# Shaping a minibinder for a DUF4251 domain-containing protein

Our target is a DUF4251 domain-containing protein from Rikenellaceae: MKKVILLMAALMAVTFSAQAQKKSKAEKAAEKAKKEMMTAALIDRVIPAKNFQFVPYEYIQTNTGTTQINRYEYTKLRPNSMEVYMTNCPGVQTNRYEWLSCEKKKDNWVVKIKVVADNGNNLSFDFAVNSKTGIATLRVRSNKSLDQNNPGGANSITYKGNIREY

We start from this minibinder: QDDEDEDFVEFVDLLSELSREVRKKFKEKNGIPPDAFLTEEQQRELNKILHKKYGFSEMVLSVFDDPSPEQLKEHIKYLKEQLAEAKAQ

Modelled complex:
């Protein structure tokens, strides 16, 4: 009698443990899908509305390799204004920029912008935004060297960062 | 080519990931806490390692100005191999 009860308890414990593991894996997948859907809803709203900021956490340049950004930097876009404060990028504070294209390809928004920087350089900003994560790759190119204070300055720089609301 | 944008993003992601692995080892070898940011001089030394051992500067230069699809795919393959090697130690 005790052996049958112990065996039944062991079988229930094994079954419960297997169900708990299956639930946890399914719960993680559901939580991830929910987070991705919420992120996509945010990104799909703010990008075409021209109402977002890009907050870089690293940059890549030909003469510096990959460098972490340890302070708040940004490219801020509103429908009628643009403001840029990012390491190795000319400053931008303007009420004029050119929104050349904005396309969603699968899960990625691709946005192309042209703007004149405060120093007179013509800049292009090419965003690729992952809608599921809100992580963006931003390529900034200039018609003149991006040589600020370093002799190895190049005409382009690439940032990785997050898309945020204001 | 539409696929070029996806390959460029993958290239940047792999560069960033490999750079993080090499930076982790650099910190360990130099007694730098894993959560600490590098000084400007330390970052310059890390950049020398990335350039000399992995060819970062040449690779980045070749793709930032109108890269060919073949160049991007070759760099992606190279970076995947180097990243796997770096993680295996």
């Amino acid at each position: 009698m005790k052996k049958v009860i112990l065996l039944m308890a062991a079988l229930m414990a094994v079954t419960f443990s297997a169900q708990a593991q299956k639930k946890s894996k399914a719960e993680k997948a559901a939580e991830k899908a929910k987070k991705e859907m919420m992120t996509a809803a945010l990104i799909d709203r703010v990008i075409p509305a021209k109402n977002f900021q890009f907050v870089p956490y690293e940059y890549i340049q030909t003469n510096t390799g990959t460098t972490q950004i340890n302070r708040y930097e940004y490219t801020k876009l509103r429908p009628n204004s643009m403001e840029v404060y990012m390491t190795n990028c000319p400053g931008v504070q303007t009420n004029r920029y050119e929104w050349l294209s904005c396309e969603k390809k699968k899960d990625n928004w691709v946005v192309k912008i042209k703007v004149v920087a405060d120093n007179g350089n013509n800049l292009s900003f090419d965003f690729a935004v992952n809608s599921k994560t809100g992580i963006a790759t931003l390529r900034v190119r200039s018609n003149k060297s991006l040589d600020q204070n370093n002799p190895g300055g190049a005409n382009s720089i690439t940032y990785k960062g997050n898309i945020r609301e204001y | 080519q539409d696929d070029e944008d996806e390959d460029f993003v993958e290239f940047v992601d792999l560069l960033s990931e490999l750079s993080r692995e090499v930076r982790k080892k650099f910190k360990e070898k130099n007694g730098i806490p894993p959560d600490a940011f590098l000084t400007e001089e330390q970052q310059r030394e890390l950049n020398k390692i990335l350039h000399k051992k992995y060819g970062f500067s040449e690779m980045v230069l070749s793709v930032f100005d109108d890269p060919s699809p073949e160049q991007l795919k070759e760099h992606i393959k190279y970076l995947k191999e180097q990243l796997a090697e770096a993680k295996a130690q």

Every structure here is predicted, and every effect on binding is computed from those models rather than measured.

## Step 1: Tyr37, Leu60, Val76

We begin by giving the binder tyrosine in place of Phe37, leucine in place of Val60 and valine in place of Ile76. Predicted affinity decreases, so the starting design remains the running best.

Either ring at loop position 37 rests on the target's Gln68 and Asn70, and Leu60, like valine, meets its Ile60 and Thr62. Position 76 makes no lasting contact. Elsewhere, binder Phe64 slips off target Thr158, which may explain the decline.

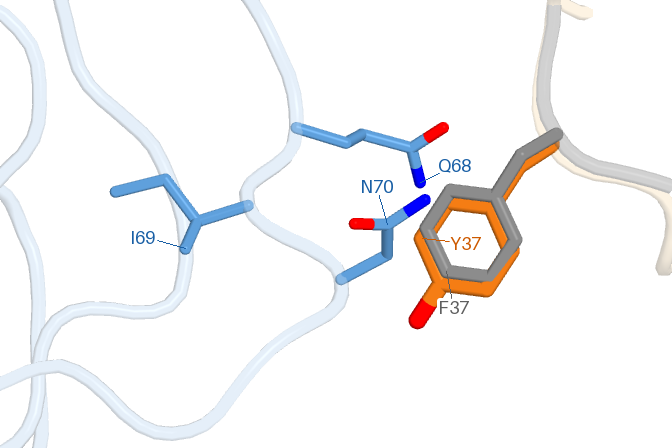
Tyrosine in place of Phe37 beside target Gln68 and Asn70, with the old side chain gray, the new one orange and target residues blue. Throughout, dashed lines are the polar contacts of just the one model drawn; a bond that most other predictions lack is treated as absent in the text.

## Step 2: Glu9, Ser13, Glu64

Next come glutamate in place of Val9, serine in place of Asp13 and glutamate in place of Phe64. Predicted affinity decreases sharply.

No reliable complex emerges, so consider what is removed. Binder Asp13 forms a salt bridge with target Lys160, and binder Phe64 covers target Ser156 and Thr158. Losing either could hurt, as could a charge at position 9, which grazes target Ala128.

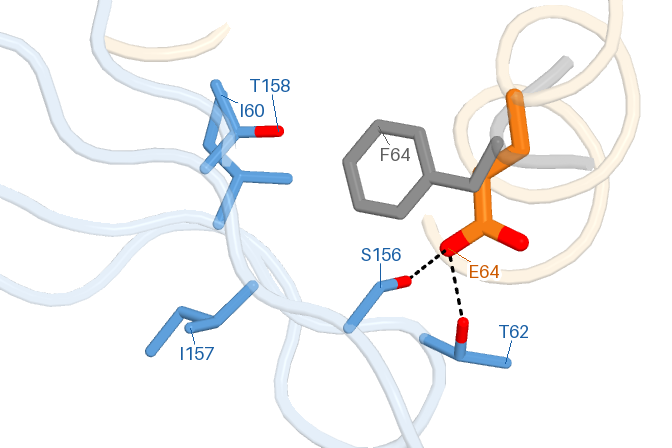
Glutamate in place of Phe64, near target Ile60, Ser156 and Thr158.

## Step 3: Ala20, Tyr37, Arg87

Now take alanine in place of Arg20, tyrosine in place of Phe37 and arginine in place of Lys87. Predicted affinity increases, and this becomes the running best.

Arg20, on the binder's first helix, holds a positive charge near target Lys160, so alanine plausibly relieves repulsion. Tyr37 keeps the old ring's partners, position 87 stays off the interface, and binder Phe8 gains contact with target Thr158. We cannot credit any swap alone.

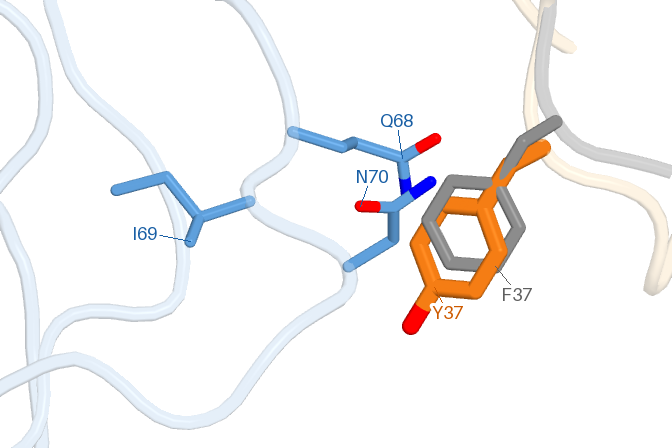
Tyrosine in place of Phe37, with target Gln68, Ile69 and Asn70.

## Step 4: Val15, Phe46, Val49

On that design we have valine in place of Leu15, phenylalanine in place of Leu46 and valine in place of Ile49. The result is an increase in predicted affinity, and all three carry forward.

Val15 sits against target Ile60, as leucine does. On the binder's second helix, Phe46 now brushes target Thr66, while position 49 has no steady partner. Binder Val63 even loses a backbone hydrogen bond to target Arg139, so the contacts leave this gain unexplained.

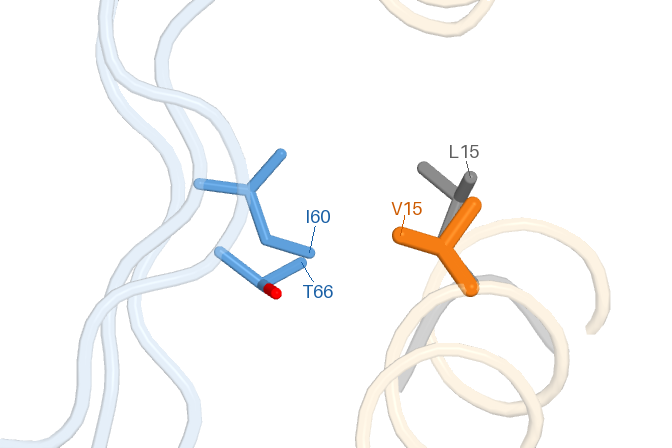
Valine in place of Leu15, near target Ile60 and Thr66.

## Step 5: Ala19, Asn43, Leu60

With alanine in place of Ser19, asparagine in place of Gln43 and leucine in place of Val60, predicted affinity is essentially unchanged. The running best stands.

Alanine cannot keep serine's hydrogen bond to target Thr66. But Asn43 retains the bond to that residue's backbone and adds one to target Thr67, while binder Arg23 gains a salt bridge with target Glu58. Leu60 keeps valine's partners. Gains and losses may simply cancel.

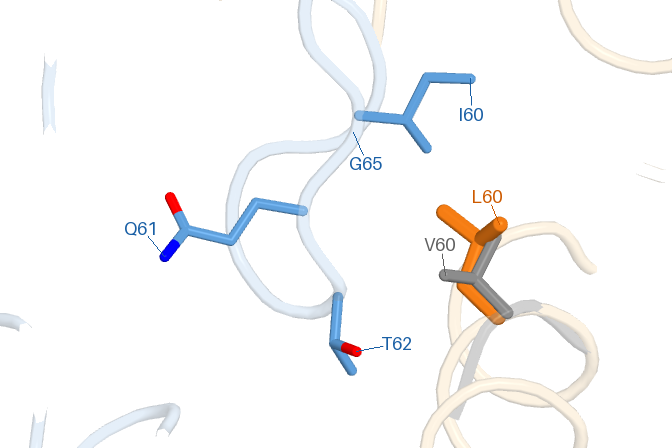
Leucine in place of Val60, beside target Ile60 and Thr62.

## Step 6: Glu5, Leu8, Arg37

This step brings glutamate in place of Asp5, leucine in place of Phe8 and arginine in place of Tyr37. We see a large decrease in predicted affinity.

The variant cannot be placed with confidence. In the running best, Phe8 lies against target Arg139 and Thr158, and Tyr37 against target Gln68 and Asn70. Losing those broad rings seems a likelier cause than altering Asp5, which only skims target Lys105.

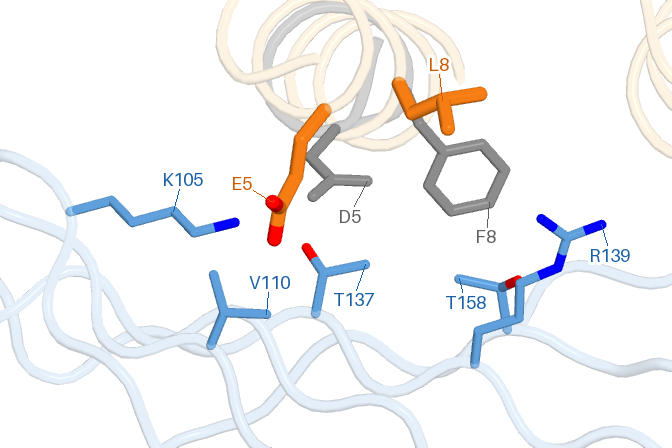
Leucine in place of Phe8 and glutamate in place of Asp5, overlaid on the earlier pose near target Lys105, Arg139 and Thr158.

## Step 7: Glu2, Trp12, Asn46

Consider glutamate in place of Asp2, tryptophan in place of Val12 and asparagine in place of Phe46. Predicted affinity decreases steeply.

Binder Val12 nestles among the target's strand residues Thr137, Thr158 and Lys160. Tryptophan leaves that lysine and reaches target Ile60, which binder Val15 and Phe64 both lose, suggesting that its bulk displaces neighbours. Glu2 also drops the salt bridge to target Lys105, and Asn46 no longer brushes the target.

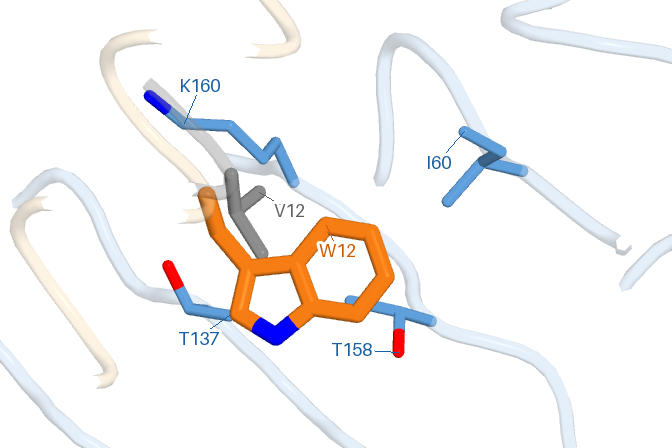
Tryptophan in place of Val12, among target Ile60, Thr137, Thr158 and Lys160.

## Step 8: Arg37, Ala50, Met57

Here the swaps are arginine in place of Tyr37, alanine in place of Leu50 and methionine in place of Ser57. Together they decrease predicted affinity greatly.

Arg37 keeps target Asn70 but loses Gln68. Met57 leans on target Asn63, giving up serine's hydrogen bond to the target's Thr62 backbone, and binder Asn47 loses its bond to the target's Thr64 backbone. Position 50 remains marginal. New contacts from binder Ser19 and Phe56 apparently cannot compensate.

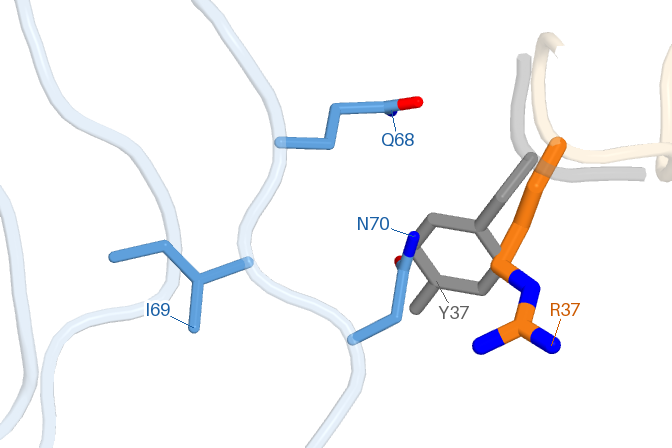
Arginine in place of Tyr37, beside target Gln68 and Asn70.

## Step 9: Leu12, Asn23, Thr37

We turn to leucine in place of Val12, asparagine in place of Arg23 and threonine in place of Tyr37. The decrease in predicted affinity is large.

Without a dependable structure, we can only infer why. Leucine may crowd valine's site, while the shorter side chains may fall short of target Gln68, which binder Arg23 and Tyr37 both touch.

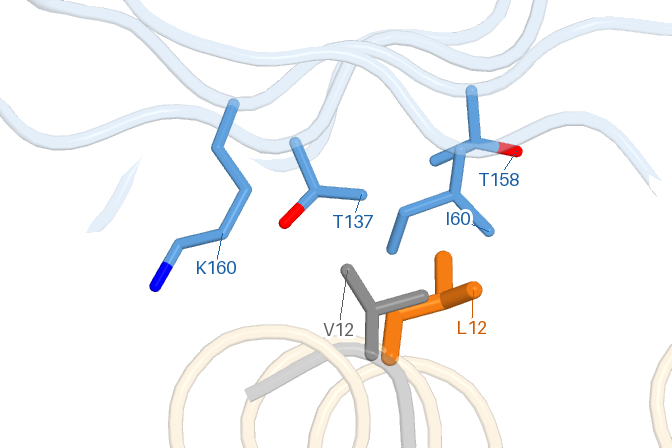
Leucine in place of Val12, overlaid on the earlier pose near target Thr137, Thr158 and Lys160.

## Step 10: Thr8, Glu50, Gln64

Now the binder carries threonine in place of Phe8, glutamate in place of Leu50 and glutamine in place of Phe64. Its predicted affinity decreases markedly.

Glu50 turns a glancing contact with target Thr66 into hydrogen bonding. However, Thr8 hardly reaches target Arg139, and Gln64 keeps its backbone bond to that arginine but loses target Ile60 and Thr158. The added polar bonds seem a poor trade for aromatic packing.

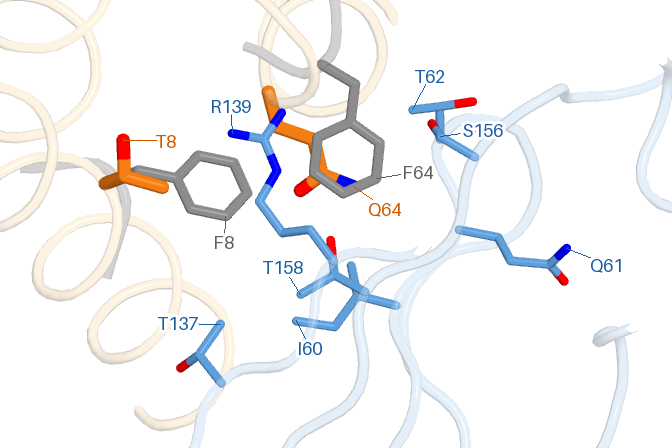
Glutamine in place of Phe64 and threonine in place of Phe8, with target Ile60, Arg139 and Thr158.

## Step 11: Ser5, Phe9, Thr47

With serine in place of Asp5, phenylalanine in place of Val9 and threonine in place of Asn47, predicted affinity decreases.

Phe9 makes fuller contact than valine with target Ala128 and Thr137, while Ser5 loses a faint touch on target Lys105. Thr47 still meets target Thr64 but no longer bonds to its backbone, and binder Phe64 loses its hold on target Arg139 and Thr158. Those losses probably outweigh the new packing.

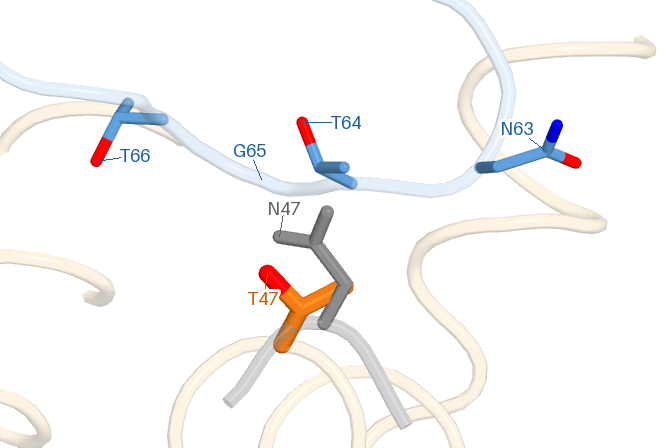
Threonine in place of Asn47, near target Thr64, Gly65 and Thr66.

## Step 12: Asn6, Asn8, His61

Take asparagine in place of Glu6, asparagine in place of Phe8 and histidine in place of Leu61. This combination decreases predicted affinity.

Position 6 shifts a light touch from target Lys106 to Asn108, and His61 stays on target Thr62. The clearest change is at binder Asn8, which loses the ring's contacts with target Arg139 and Thr158, making it the main suspect.

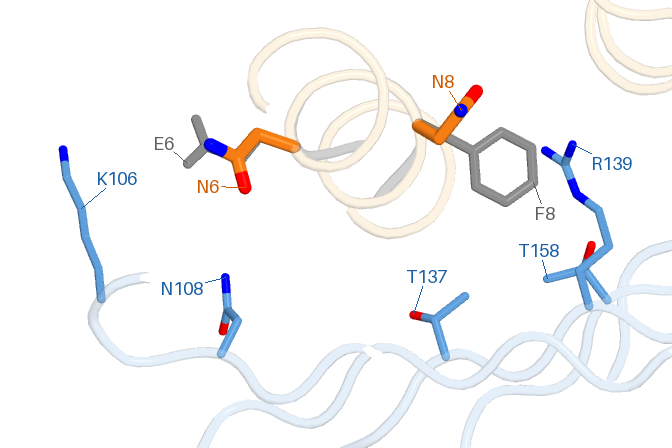
Asparagine in place of both Phe8 and Glu6, with target Lys106, Asn108, Arg139 and Thr158.

## Step 13: His19, Met60, Tyr64

Next are histidine in place of Ser19, methionine in place of Val60 and tyrosine in place of Phe64. Predicted affinity decreases by a wide margin.

The modelled complex is too uncertain to read. Each swap enlarges a side chain already in contact: Ser19 with target Thr66, and Val60 and Phe64 with target Ile60. Crowding is plausible, as is a cost for burying tyrosine's hydroxyl.

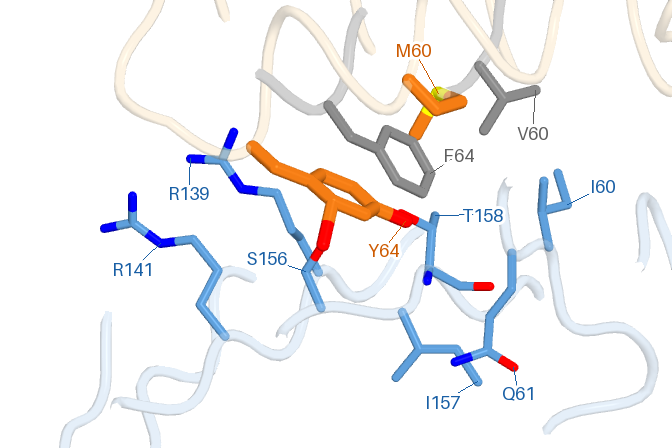
Tyrosine in place of Phe64 and methionine in place of Val60, near target Ile60, Arg139 and Thr158.

## Step 14: Phe15, Arg37, Lys87

Here we have phenylalanine in place of Val15, arginine in place of Tyr37 and lysine in place of Arg87. A steep decrease in predicted affinity follows.

Phe15 extends beyond target Ile60 to Gly65 and Thr66. Binder Arg37 hydrogen-bonds to target Asn70 but leaves Gln68, and position 87 remains out of contact. The contacts do not readily explain so large a drop, though the missing tyrosine ring or the added bulk may contribute.

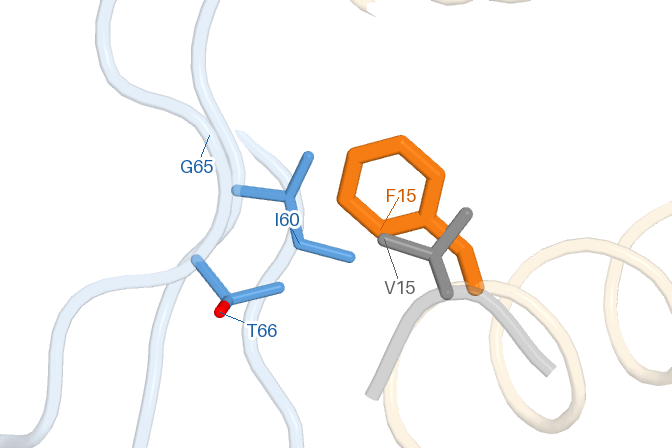
Phenylalanine in place of Val15, beside target Ile60, Gly65 and Thr66.

## Step 15: Lys23, His56, Leu64

Now consider lysine in place of Arg23, histidine in place of Phe56 and leucine in place of Phe64. Predicted affinity decreases sharply.

Lys23 only grazes target Gln68, and His56 loses a slight contact with target Thr66. Leu64 adds a backbone bond to target Ser156 but trades the target's Ile60 and Thr158 for Gln61. Binder Val60 loses its packing too, suggesting that the third helix sits less snugly.

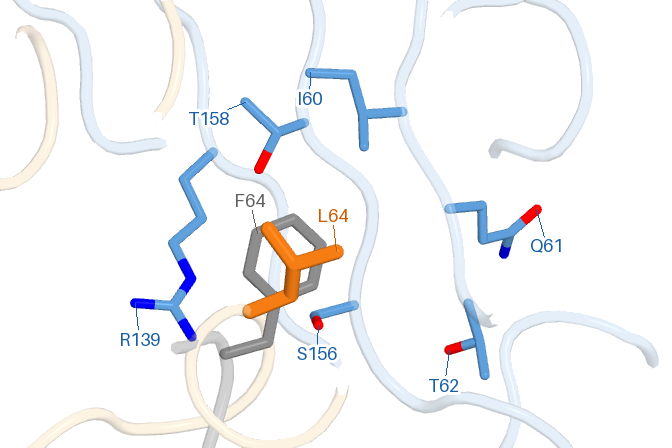
Leucine in place of Phe64, with target Ile60, Gln61, Ser156 and Thr158.

## The design with Val15, Ala20, Tyr37, Phe46, Val49 and Arg87

The overall best combines the swaps of steps 3 and 4. Its interface is confidently modelled, and its predicted affinity is far above that of the start.

Here is its sequence: QDDEDEDFVEFVDLVSELSAEVRKKFKEKNGIPPDAYLTEEQQREFNKVLHKKYGFSEMVLSVFDDPSPEQLKEHIKYLKEQLAEARAQ

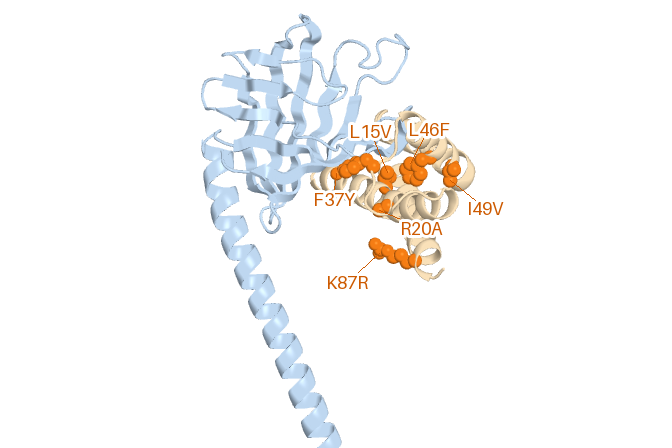
The final complex, with the target pale blue, the binder pale orange and side chains that differ from the start as orange spheres.

So what does this target want? The predictions favor aromatic rings at binder positions 8, 37 and 64: Phe8 and Phe64 on the target's strands around Thr158, and Tyr37 on its Gln68 and Asn70. They favor compact valines at binder position 12, against target Thr137 and Thr158, and at 15 and 60, against target Ile60.

Around that packing, the favored binder pairs Asp2 and Asp13 with target Lys105 and Lys160. Its polar Ser16 and Ser19 hydrogen-bond to target Glu58 and Thr66, while its Gln43, Asn47 and Ser57 bond to the target's backbone.

Because the swaps come in groups, each preference is an inference. Still, the predictions argue against a positive charge at binder position 20, extra bulk at 12 or 15, and giving up the rings, even for new hydrogen bonds.